# Editing a minibinder against a GIY-YIG domain-containing protein from Planctomycetota

Target sequence: MGFSVKKGIYCLIIKLSQEREIPIGKLGTFHFPAGFYVYVGSAQNSLRLRIERHLRQTKNNRWHIDYLLDYGQIITVYSYAKDKSLECVLGHKIASLPKAIFPIKGFGSSDCSCITHLYFFPDNPSGALASFKGKFALLECRHYNTNGEDERYSK

Starting binder: MVVEVRSREEMERILRRLYRELRRDPDVESLMVWVEGLDPRTGRRRYAISAFITKEGVRLAAALRRSSDPRPDDPARFNPYNTEPLPVD

Predicted structure:
């Protein structure tokens, strides 16, 4: 059933190919190392539309993640048909992975109790994320090529 | 959880205490701790550390450096590509 589910939570795996100084809204300007960033988000109305927005280039950055996406490339999206209340539980499971760090307090988390919605890995964590079991067994996984095109549909 | 500390010794003491409390609490599997090290004279943040506590131990990693943060005294300990365990007794 792909992205037909109206609401849920999701992970973006974002590759940053080279280190960069990135201003993140009012949080400040940070030195982002090259590597892989995992962002946890939720959609209350449409997972498909929310994920499509993240995949499109925007001119008016609204959320912290928008600033990172000016330089990083989404390579993988995982979706879960789970309530928004499980965002932080998913974050703790991601943080439990080897070499995970949570690099910036308050990134994307003004509305919740977790410290951050952004995690950093030196190596691509997609295999580890795909192996989650139980409540975070995947609803769907999508991979994107260097042009931002969904590799399953080869558009 | 966010904590502010004036020294690495203070950070380690707090994290070891939180680890012991977590070990005794069957309802808590993990705790994310954001540590800000403050300059005691100015109150400004000098560095930040992300700490992840589980039943197995405490893992530390440097948070991303803001452009306004001073360079840390021990660059090897604040390398964003590395994590390190905090020994717990």
């Amino acid at each position: 059933m792909g992205f037909s589910v109206k609401k849920g939570i999701y992970c973006l795996i974002i590759k940053l190919s080279q280190e960069r100084e990135i201003p993140i809204g009012k949080l400040g300007t940070f030195h982002f190392p090259a590597g892989f960033y995992v962002y946890v988000g939720s959609a209350q109305n449409s997972l498909r539309l929310r994920i499509e927005r993240h995949l499109r280039q925007t001119k008016n950055n609204r959320w912290h993640i928008d600033y990172l996406l000016d330089y990083g490339q989404i390579i993988t999206v995982y979706s879960y048909a789970k309530d928004k209340s499980l965002e932080c539980v998913l974050g703790h499971k991601i943080a439990s992975l080897p070499k995970a760090i949570f690099p910036i307090k308050g990134f994307g988390s003004s509305d919740c109790s977790c410290i951050t919605h952004l995690y950093f890995f030196p190596d691509n964590p997609s295999g580890a994320l795909a192996s989650f079991k139980g409540k975070f067994a995947l609803l769907e996984c999508r991979h994107y090529n260097t042009n931002g095109e969904d590799e399953r549909y080869s558009k | 959880m966010v904590v502010e500390v004036r020294s690495r010794e203070e950070m380690e003491r707090i994290l070891r205490r939180l680890y012991r409390e977590l070990r005794r609490d069957p309802d808590v599997e993990s705790l994310m701790v954001w540590v800000e090290g403050l300059d005691p004279r100015t109150g400004r943040r000098r560095y930040a550390i992300s700490a992840f506590i589980t039943k197995e131990g405490v893992r530390l990693a440097a948070a991303l450096r803001r452009s306004s943060d001073p360079r840390p005294d021990d660059p090897a300990r604040f390398n964003p590509y590395n994590t390190e365990p905090l020994p717990v007794d």

All structures and outcomes here were computed, with each design judged by its predicted interface rather than by experiment.

## The binder's loops and central strands

Step 1 combined Leu64→Trp and Asn82→Trp in the binder's loops. Leu64 had rested against target Phe30, Phe32, Pro33, Pro103 and Ile104, with a backbone hydrogen bond to Pro103; Asn82 had no persistent contact. The pair brought a predicted gain and became the parent sequence. Trp64 left target Phe30 but reached Tyr37 and Phe120, while Trp82 only grazed Ile101. The larger ring at 64 probably filled this hydrophobic patch better, though neither edit was tested alone.

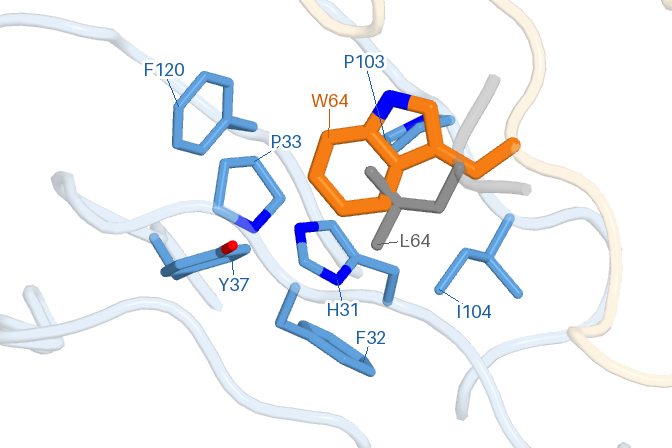
Leu64→Trp near target Phe32, Tyr37 and Phe120, with the old side chain gray, the new one orange and target residues blue. Throughout, dashed lines are the polar contacts of just the one model drawn; a bond that most other predictions lack is treated as absent in the text.

Step 2, Trp34→Pro, replaced a binder strand residue lying against target Pro103, Ile104, Lys105 and Ile115. A large predicted loss followed, and no reliable binding arrangement emerged. Proline lacks both tryptophan's broad surface and a backbone NH, so it may have damaged packing and strand pairing together.

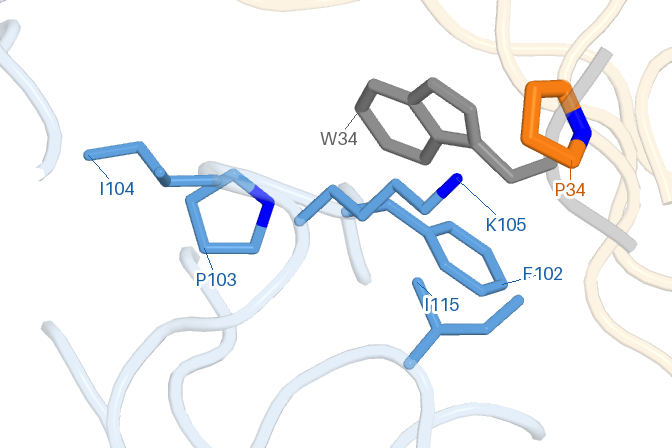
Trp34→Pro beside target Pro103, Ile104, Lys105 and Ile115.

Step 3 paired Phe52→Leu with Pro80→Val. Binder Phe52 had covered target His92, Ala95, Ser96 and Phe102, while Pro80 brushed Ile101 in this comparison. The variant underperformed badly in silico. Leu52 kept only Ala95 and Ser96, Val80 found no lasting partner, and binder Met32 lost target Tyr119. Leucine may have been too small to span the site, but removing the loop proline could also have mattered.

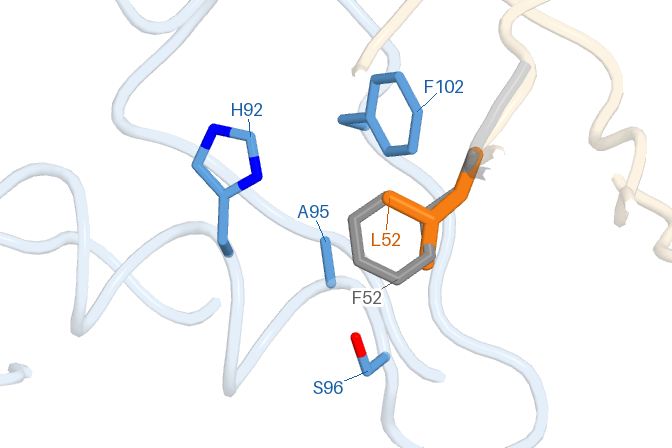
Phe52→Leu among target His92, Ala95, Ser96 and Phe102.

Step 4 made Gly37→Leu at a binder strand position with no regular target contact. It outperformed the parent sequence in silico and was carried forward. Leu37 made no regular contact either, so the interface did not explain the gain. Replacing a flexible glycine may have steadied the strand.

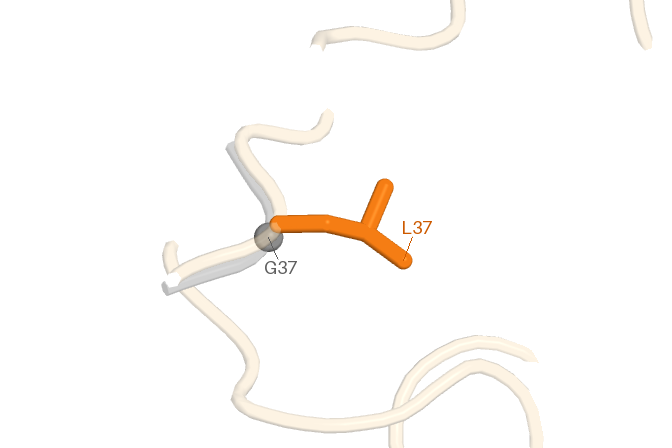
Gly37→Leu, with no target residue close enough to draw.

## Around the target's His92 helix

In step 5, Ser30→Ile came with Thr83→Glu. Binder Ser30 had hydrogen-bonded to target His92, and Thr83 had leaned on Ile101. The predicted loss was large. Ile30 touched His92 and Ser96 without the hydrogen bond, binder Phe52 lost His92, and Glu83 left Ile101 for a glancing contact with target Lys99. Either losing a polar partner for the histidine or placing a charge near the isoleucine could have been responsible.

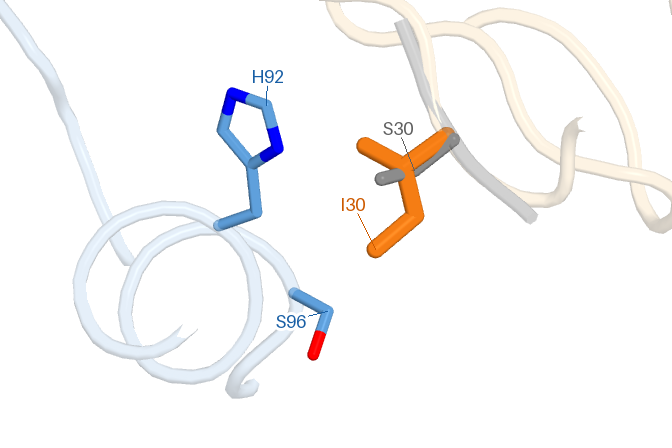
Ser30→Ile beside target His92 and Ser96.

Step 6 joined Val33→Leu to Phe52→Glu. Binder Val33 had only skimmed target Phe102 and Ile115, whereas Phe52 bridged the helix and Phe102. This design fell far below the parent sequence in silico and could not be placed confidently on the target. Burying a carboxylate in place of an aromatic ring was a plausible cause, although Leu33 might also have strained the fold.

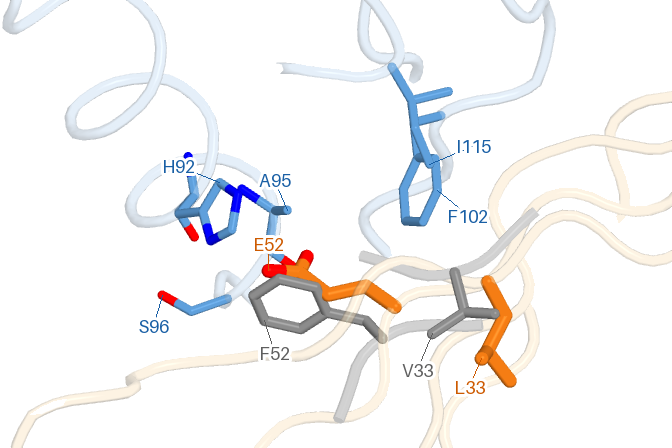
Phe52→Glu and Val33→Leu, laid onto the earlier design's pose, near target His92, Ala95, Ser96, Phe102 and Ile115.

## The loops facing the target's Pro33 and Pro103

Step 7 introduced Met1→Tyr and Pro80→Trp. Binder Met1 had lightly touched target Ile115, and Pro80 sat against Pro33. The outcome was a large predicted loss. Tyr1 remained marginal, and Trp80 kept Pro33 and added target His31, while binder Arg66 lost target Gly28. The contacts offered little explanation; proline's rigidity may have been worth more than added surface.

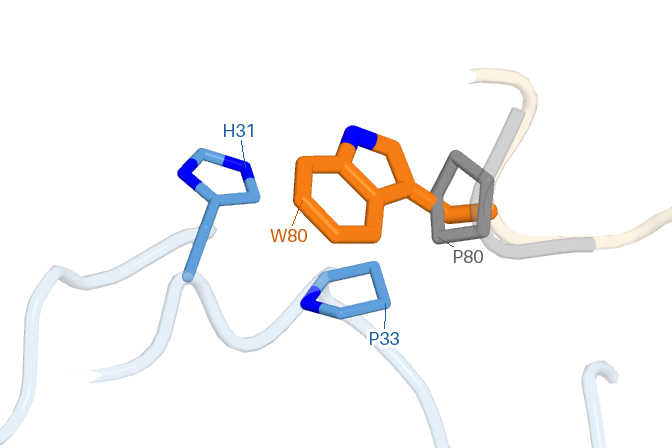
Pro80→Trp next to target His31 and Pro33.

Step 8 tested Ala76→Gly and Tyr81→Arg. Binder Ala76 had no consistent contact, while Tyr81 lay against target Pro33 and Phe120. The prediction was essentially unchanged, and the parent sequence stayed. Gly76 remained uninvolved; Arg81 gave up Pro33, kept Phe120 and hydrogen-bonded to the backbone of target Ala34. The new bond may have offset the lost packing.

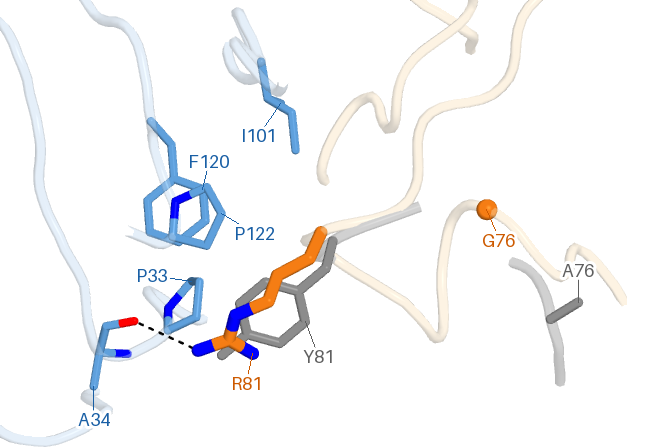
Tyr81→Arg and Ala76→Gly, with target Pro33, Ala34 and Phe120.

Step 9 applied Ser30→Val and Pro80→Ile, replacing the binder's hydrogen-bond partner for target His92 and its contact with Pro33. A large predicted loss resulted, with no dependable model of the complex. Both positions had also changed in earlier losing pairs, suggesting that the hydroxyl, the rigid ring or both were important.

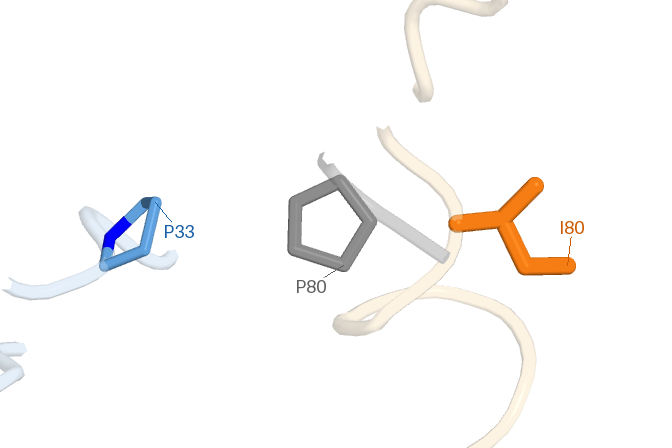
Pro80→Ile, laid onto the earlier design's pose, beside target Pro33.

Step 10, Ala62→Pro, altered a binder loop residue that had grazed target Ile101 and Pro103. It underperformed in silico. Pro62 pressed more firmly on Ile101 but no longer touched Pro103. Its restricted backbone may have suited the approach to binder Trp64 poorly.

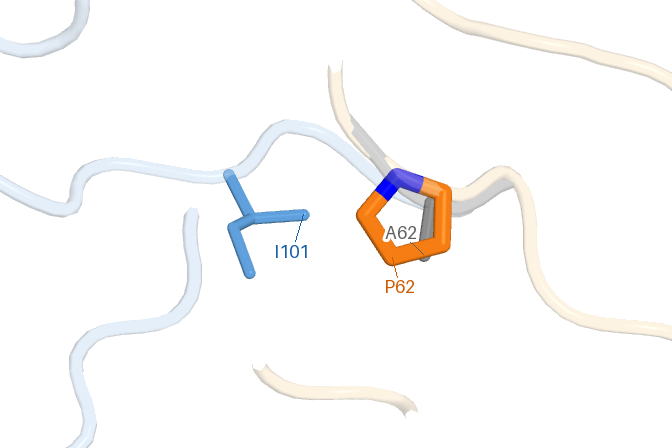
Ala62→Pro against target Ile101.

Step 11 combined Arg59→Gly and Trp64→Arg. Binder Arg59 had hydrogen-bonded to the backbones of target Ala95 and Ala100, and Trp64 had occupied the hydrophobic patch from step 1. The design underperformed by a wide margin in silico. Gly59 lost those bonds, and Arg64 kept its backbone bond to target Pro103 but lost the aromatic Phe32, Tyr37 and Phe120. Either change could have accounted for the drop.

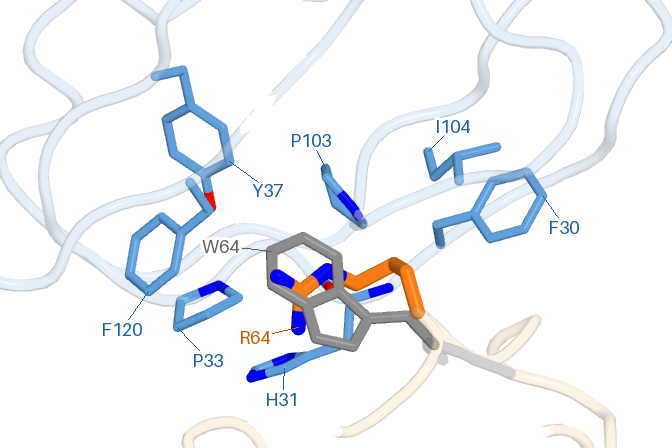
Trp64→Arg near target Pro33, Tyr37, Pro103, Ile104 and Phe120.

## The binder's sheet and the target's Ile101 and Phe102

Step 12 made Glu4→Asp in the binder's first strand, where Glu4 had no stable target contact. In silico, the design was about level with the parent sequence and was not kept. Asp4 also lacked contacts, so shortening the side chain while retaining its charge probably changed little.

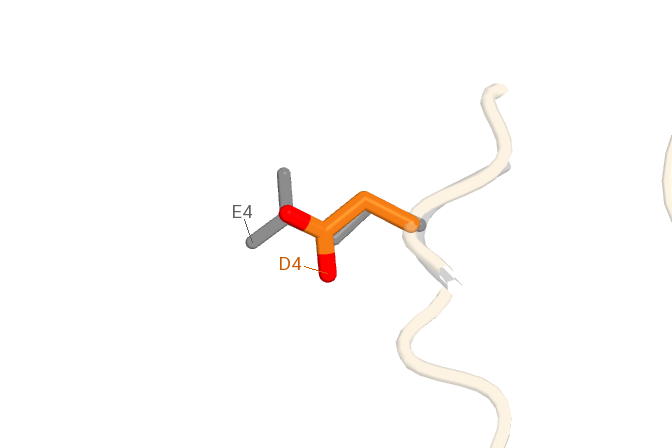
Glu4→Asp, with no target residue close enough to draw.

Step 13 paired Phe52→Tyr with Ala63→His. Binder Phe52 had contacted target His92, Ala95, Ser96 and Phe102, while Ala63 just reached Pro103. The pair produced a large predicted loss. Tyr52 traded packing against His92 for a hydrogen bond to its backbone, and His63 bonded to the backbone of Pro103. These bonds may not have repaid the cost of burying polar groups or accommodating larger side chains.

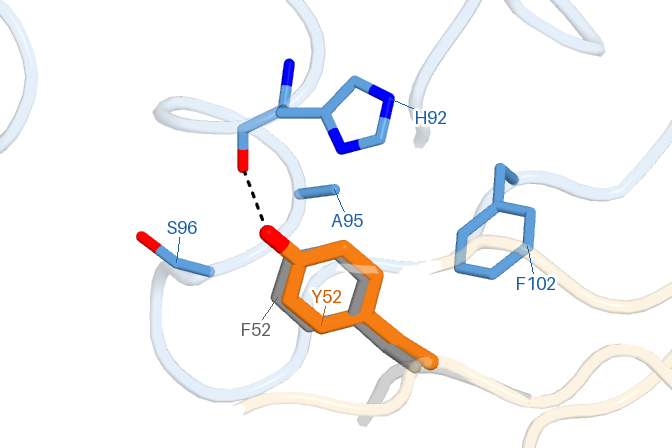
Phe52→Tyr among target His92, Ala95, Ser96 and Phe102.

Step 14, Ser50→Pro, changed a binder strand residue resting on target Phe102. There was no appreciable predicted change, and the parent sequence was retained. Pro50 preserved the contact, suggesting that a compact side chain sufficed here, even though proline often disrupts strands.

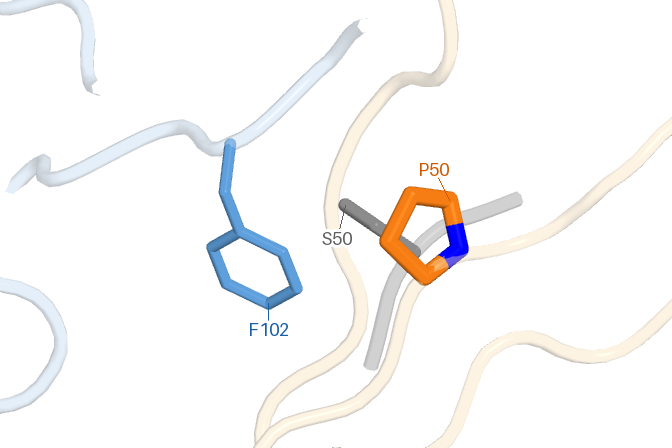
Ser50→Pro beside target Phe102.

Step 15 brought together Ala61→Thr and Thr83→Val, both at binder strand positions touching target Ile101. The pair gave a predicted gain and was kept. Both new residues still met Ile101, and binder Ser50 gained a hydrogen bond to the backbone of target Phe102. Threonine and valine are β-branched and suit strands, and valine presents a wholly nonpolar surface, so together they may have fitted the isoleucine better.

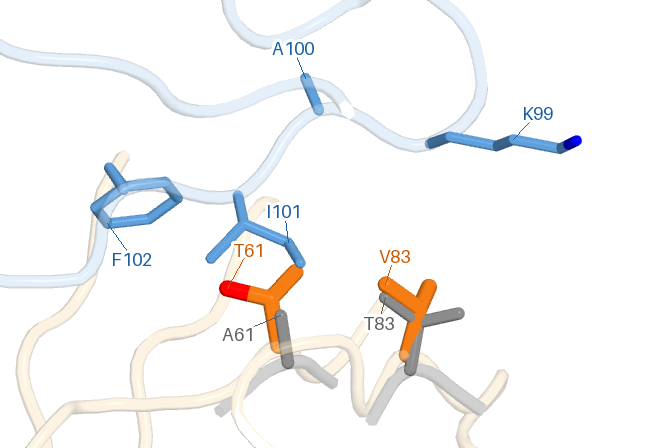
Thr83→Val and Ala61→Thr near target Lys99, Ala100, Ile101 and Phe102.

## What the target favored

The best design came from step 15 and carried Gly37→Leu, Ala61→Thr, Leu64→Trp, Asn82→Trp and Thr83→Val. It far outperformed the starting binder in silico, with a confidently predicted interface.

Final binder: MVVEVRSREEMERILRRLYRELRRDPDVESLMVWVELLDPRTGRRRYAISAFITKEGVRLTAAWRRSSDPRPDDPARFNPYWVEPLPVD

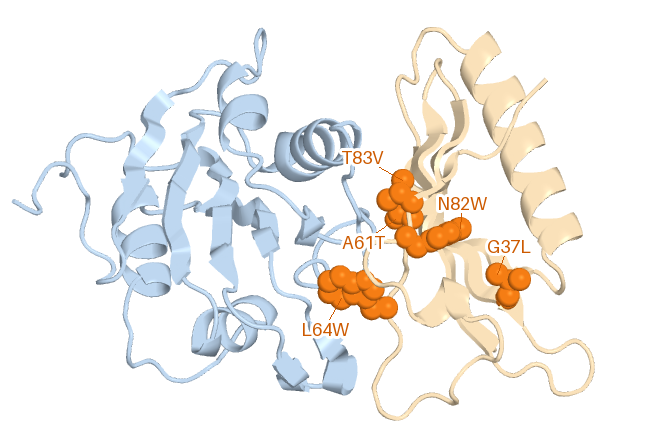
The final complex, with the target pale blue, the binder pale orange and side chains that differ from the start as orange spheres.

The predictions favored large aromatics at three binder positions: Trp34 against target Pro103, Ile104, Lys105 and Ile115; Phe52 between the His92 helix and Phe102; and Trp64 against Phe32, Tyr37 and Phe120. They also favored uncharged, β-branched residues at binder 61 and 83 beside target Ile101, and leucine over glycine at 37, away from the interface.

Designs fared best when they retained binder Ser30 for hydrogen bonding to target His92, Arg59 for the Ala95 and Ala100 backbones, and Pro80 against Pro33. Binder positions 4, 50, 76 and 81 tolerated the edits tried.

The predictions argued against proline at binder 34 or 62. Less certainly, because the evidence came from paired edits, they disfavored charges at 52, 64 or 83, leucine or tyrosine at 52, and hydrophobic replacements for Ser30 or Pro80.